Client: My target is a HicA family toxin of a type II toxin-antitoxin system from Methanococcus maripaludis: MGNSYKIRKVKSSMKKKGFEEENGGNHLKYYFQDENGNRTSVFTVMSHSWLELKDPYISKISKELNFDDKNQFEKYIECTFSKIDYINVLKKKGILTKE

The starting antibody Fv is: VH: EVQLQQSGAELVKPGASVKLSCTASGFTLRNYDMHWVKQRPEQGLEWIGRIYAKEGDIKYDPKFQGKATITADTSSNTAYLQLSSLTSEDTAVYYCARDMNLEYWGQGTTLTVSS VL: DIVLTQSQKFMSTSVGDRVSVTCKASQNIIFKLAWYQQKPGQSPKALIYSADDRESGVPDRFTGSGSGTDFTLTISNVQSEDLAEYFCQQYNSLPLTFGGGTKLEIK

Where is the site?

Consultant: It spans target strands (including E20, E22, K29, Y31, F43, V45), loops (G24, N26, H27, R39) and helical K60, K63 and E64. Every structure and outcome here comes from computation, not experiment. Numbering is sequential along each chain. Antibody residues are marked heavy or light; the rest are the target's.

Client: What does heavy K54R/E55T with light S50G do to the starting template?

Consultant: It comes out far behind in the prediction, with no reliable pose. In the template, heavy K54 pairs with E20, heavy E55 hydrogen-bonds to R39's backbone, and light S50 to K60 and E64. Any of these could be disturbed.

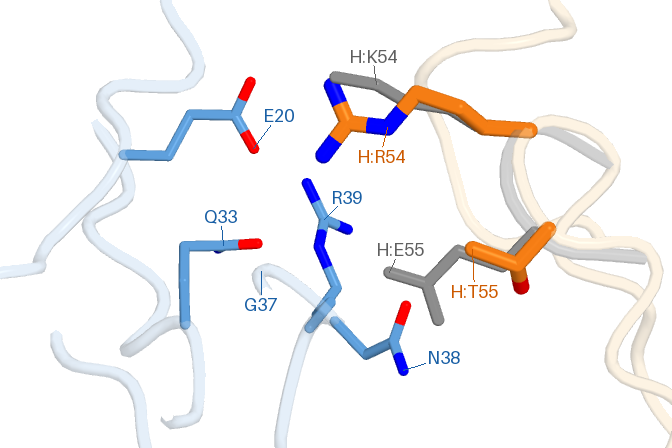
Heavy K54R/E55T overlaid on the template's pose near E20 and R39, with old side chains gray, new ones orange and target residues blue. Each close-up shows one of several predicted models, with close polar atoms joined by dashes; some don't hold up in repeat predictions, and the text doesn't count them.

Client: And heavy Y32F with light S50N/Y91K?

Consultant: The calculation strongly disfavors it and leaves the pose uncertain. Heavy Y32 normally lies against E22, and light Y91 against F43, where a charged lysine may fit poorly.

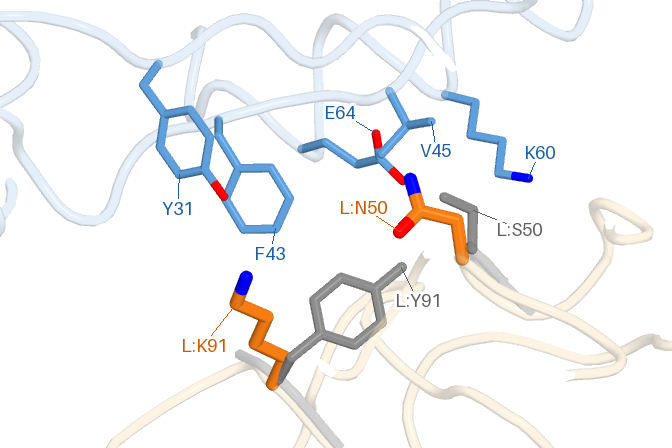
Light S50N/Y91K overlaid near F43, K60 and E64.

Client: What about heavy R98A with light F31Y/Y91S?

Consultant: The predicted effect is very negative, and no dependable pose emerges. Alanine cannot reproduce heavy R98's reach to G24's backbone, serine offers F43 little surface, and light F31's packing on K60 and K63 may change too.

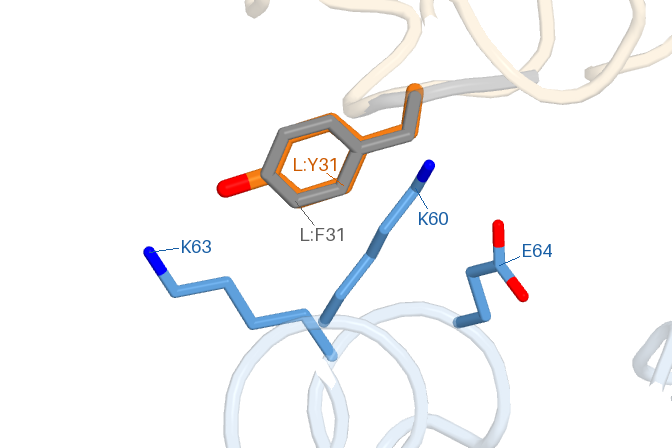
Light F31Y overlaid beside K60, K63 and E64.

Client: Heavy E55Y/D99Y with light F31L?

Consultant: This is predicted to be very harmful, again without a trustworthy pose. Heavy D99 forms a salt bridge with K29, which tyrosine cannot, though the other mutations may contribute.

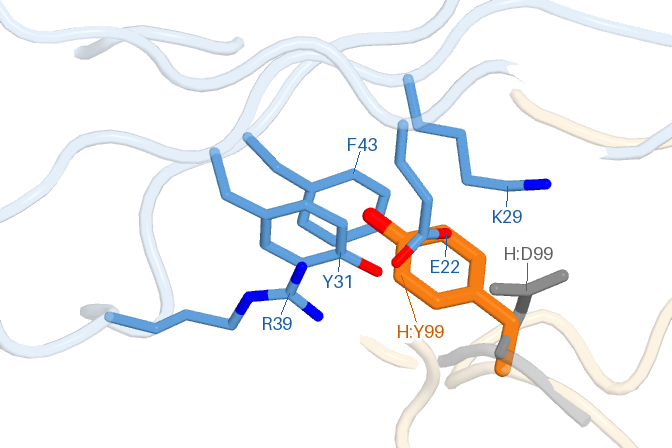
Heavy D99Y overlaid among E22, K29 and Y31.

Client: Heavy N101L/Y104F with light Y91I?

Consultant: It is predicted to be harmless but no better, so the template stays. Heavy L101 packs against K29, which asparagine only grazed. However, heavy F104 loses tyrosine's hydrogen bonds to N26, and light I91 hardly reaches F43. Gains and losses may cancel.

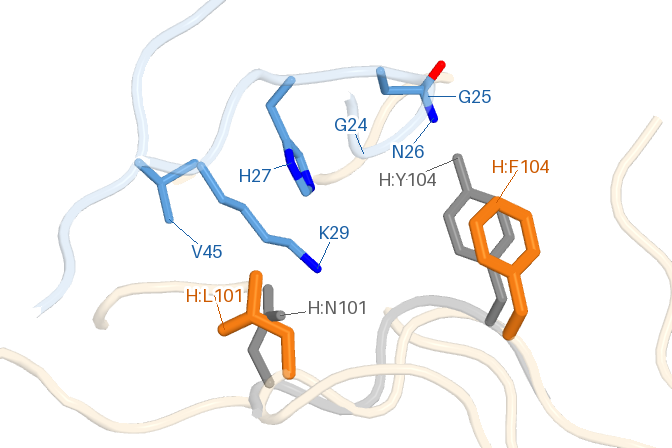
Heavy N101L/Y104F near N26 and K29.

Client: Heavy N31E/Y52A/M100I?

Consultant: The modelled interface deteriorates sharply, leaving no credible pose. Alanine removes the ring and hydroxyl with which heavy Y52 holds R39. Heavy E31 could also bring like charge near E22, and heavy I100 replaces the flexible methionine on F43.

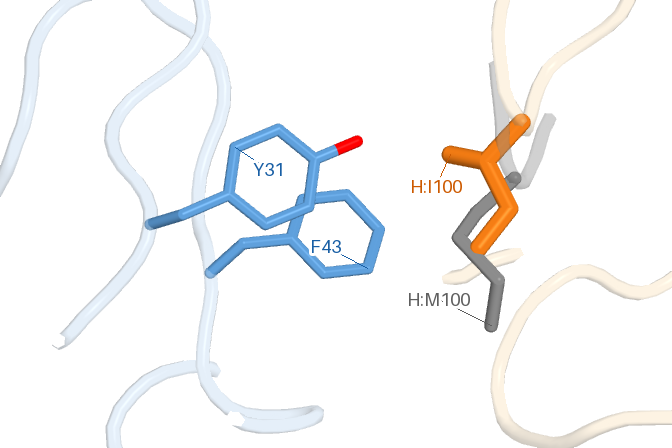
Heavy M100I beside Y31 and F43.

Client: Heavy D33Y/Y52E/D99T?

Consultant: The prediction puts it far behind and cannot place it reliably. The acids that pair with R39 and K29, heavy D33 and D99, both go; a new acid at heavy 52 apparently cannot compensate.

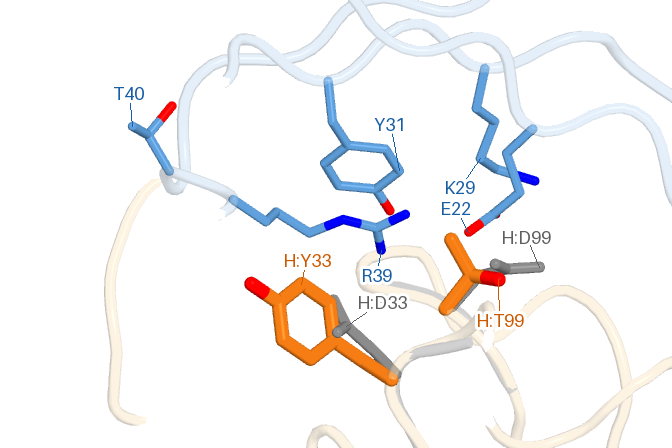
Heavy D33Y/D99T overlaid near K29 and R39.

Client: Heavy E55Q/N101T?

Consultant: The modelled interface improves, and this step becomes the template. Heavy Q55 keeps the hydrogen bond to R39's backbone and adds one to G37's, plausibly because an amide can donate where glutamate only accepts. Heavy T101 packs on K29 and F43, where asparagine made little contact. Either mutation could be responsible.

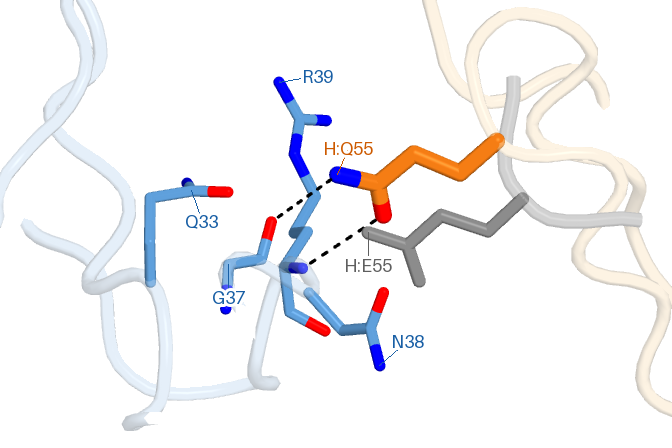
Heavy E55Q beside G37, N38 and R39.

Client: Heavy Y32F with light S50V/Y91H?

Consultant: The calculation favors it, so all three carry forward. Heavy F32 gives up a hydrogen bond to N23's backbone but stays on E22. Light V50 trades serine's bond to E64 for packing on K60, and light H91 keeps a ring against F43. Heavy D99 and M100 also engage Y31. Heavy Y32F appeared in a disfavored step too, so its partners evidently matter.

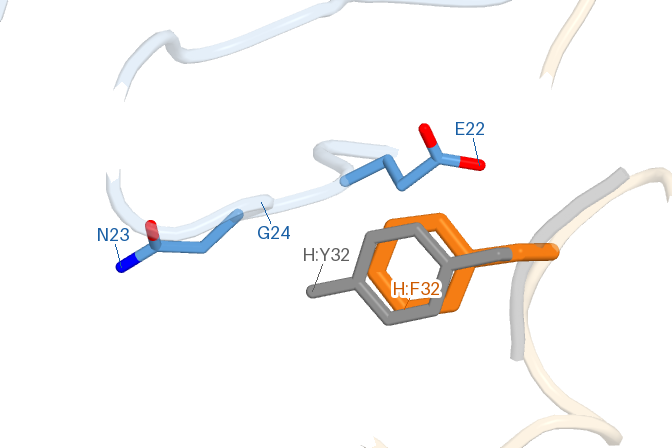
Heavy Y32F beside E22, N23 and G24.

Client: Heavy D57S with light F31D/Y49S?

Consultant: Its predicted effect is positive, making it the new template. Light D31 replaces phenylalanine's packing on K60 and K63 with a salt bridge to K60, despite nearby E64, while light D53 loses its own. Light S49 abandons tyrosine's contacts with H27 and V45, but light V50 now reaches V45 and E64. Heavy 57 has no stable contact either way. The new charge pairing may help, but it isn't isolated.

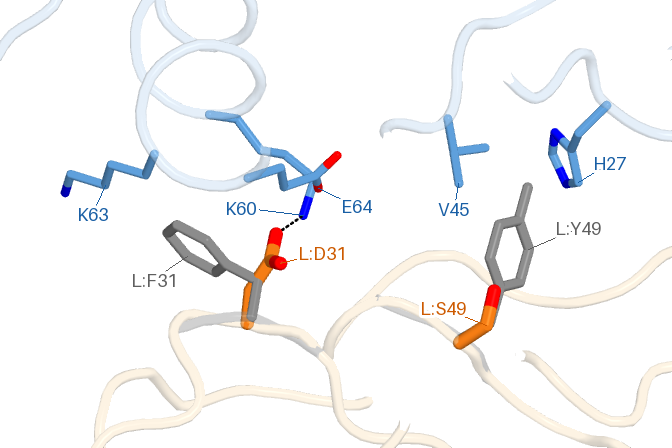
Light F31D/Y49S near H27, V45, K60 and E64.

Client: Heavy F32K/D99A with light D52E?

Consultant: That comes out far behind in the prediction. Heavy K32 gains a salt bridge with E22, but heavy A99 loses the bonds to K29 and Y31, and light E52 merely rests on K60 where aspartate formed a salt bridge. The losses seem to dominate.

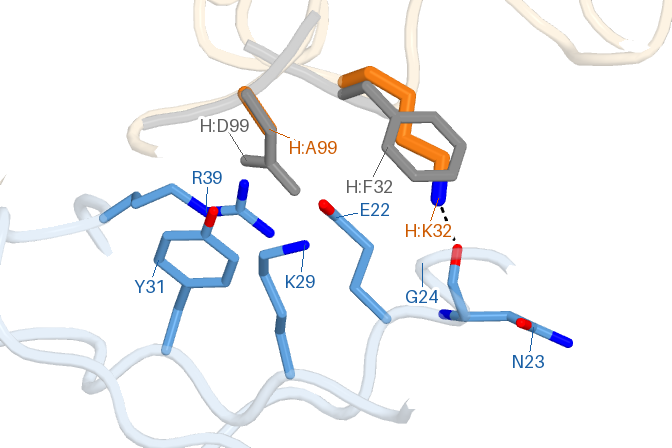
Heavy F32K/D99A near E22, K29 and Y31.

Client: Heavy K54L/E103D with light D31A?

Consultant: It is heavily disfavored by the calculation. Heavy D103 preserves the pairing with K29, so the likelier causes are the salt bridges lost from heavy 54 to E20 and from light 31 to K60.

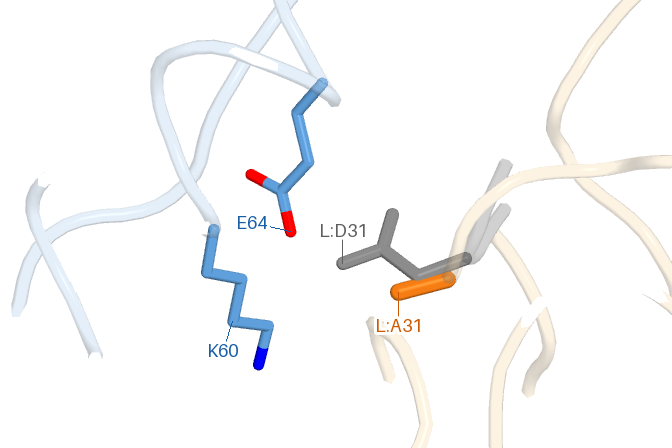
Light D31A beside K60 and E64.

Client: Heavy F32W with light E55F/N92Y?

Consultant: The predicted effect is strongly negative. Both light positions remain peripheral. Heavy W32 extends to K29, while heavy M100 comes off Y31 and F43, so the larger ring may upset neighboring packing.

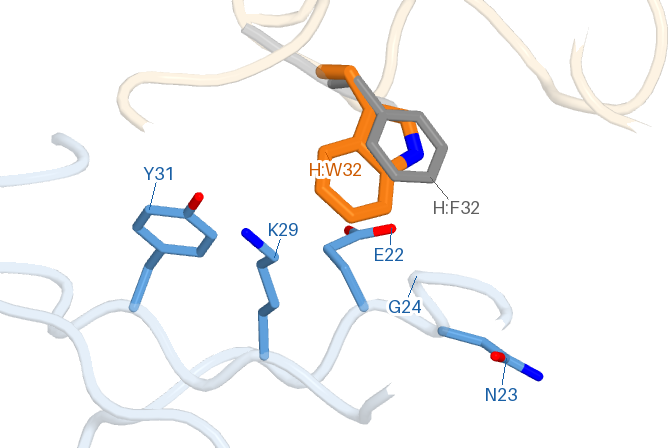
Heavy F32W near E22, G24 and K29.

Client: Heavy R98Y/T101N?

Consultant: The modelled interface deteriorates badly. Heavy Y98 loses arginine's hydrogen bond to G24's backbone. Heavy N101 hydrogen-bonds to K29 but forfeits threonine's packing on K29 and F43. Both losses may count.

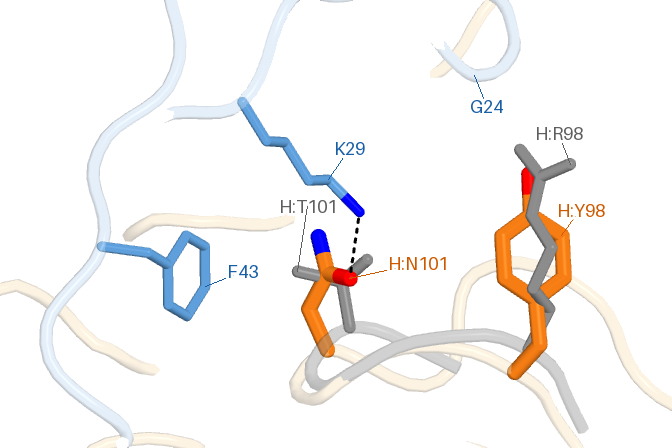
Heavy R98Y/T101N near G24, K29 and F43.

Client: Heavy D99Q/M100F with light V50S?

Consultant: This is predicted to be very harmful, with no reliable pose. Glutamine lacks the charge for K29, phenylalanine may not fit methionine's place against Y31, S41 and F43, and serine offers V45 less nonpolar surface.

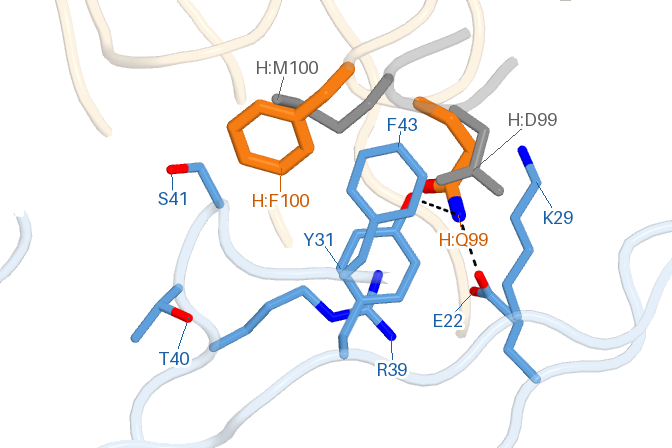
Heavy D99Q/M100F overlaid near K29, Y31 and F43.

Client: Which design is best overall?

Consultant: The template with heavy Y32F/E55Q/D57S/N101T and light F31D/Y49S/S50V/Y91H comes out far ahead of the start in the prediction, with a confidently modelled interface: VH: EVQLQQSGAELVKPGASVKLSCTASGFTLRNFDMHWVKQRPEQGLEWIGRIYAKQGSIKYDPKFQGKATITADTSSNTAYLQLSSLTSEDTAVYYCARDMTLEYWGQGTTLTVSS VL: DIVLTQSQKFMSTSVGDRVSVTCKASQNIIDKLAWYQQKPGQSPKALISVADDRESGVPDRFTGSGSGTDFTLTISNVQSEDLAEYFCQQHNSLPLTFGGGTKLEIK

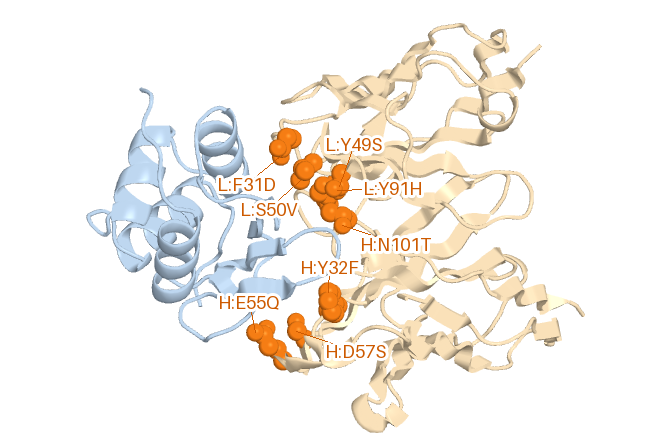
The whole final complex, target pale blue and binder pale orange, with changed side chains as orange spheres.

Client: So what does this target want?

Consultant: The predictions favor complementary charges: heavy D33 for R39, heavy D99 and an acid at heavy 103 for K29, light D31 and D52 for K60, and heavy K54 for E20. They favor hydrogen-bond donors, heavy Q55 and R98, against exposed loop backbone, and heavy Y52 on R39. For packing, they favor heavy M100, heavy T101 and light H91 around F43, light V50 on V45, and heavy F32 on E22.

They argue against neutralizing heavy D99, replacing heavy Y52 or R98, enlarging heavy F32, or putting lysine or serine at light 91. Because mutations always came in groups, these single-position preferences remain inferences.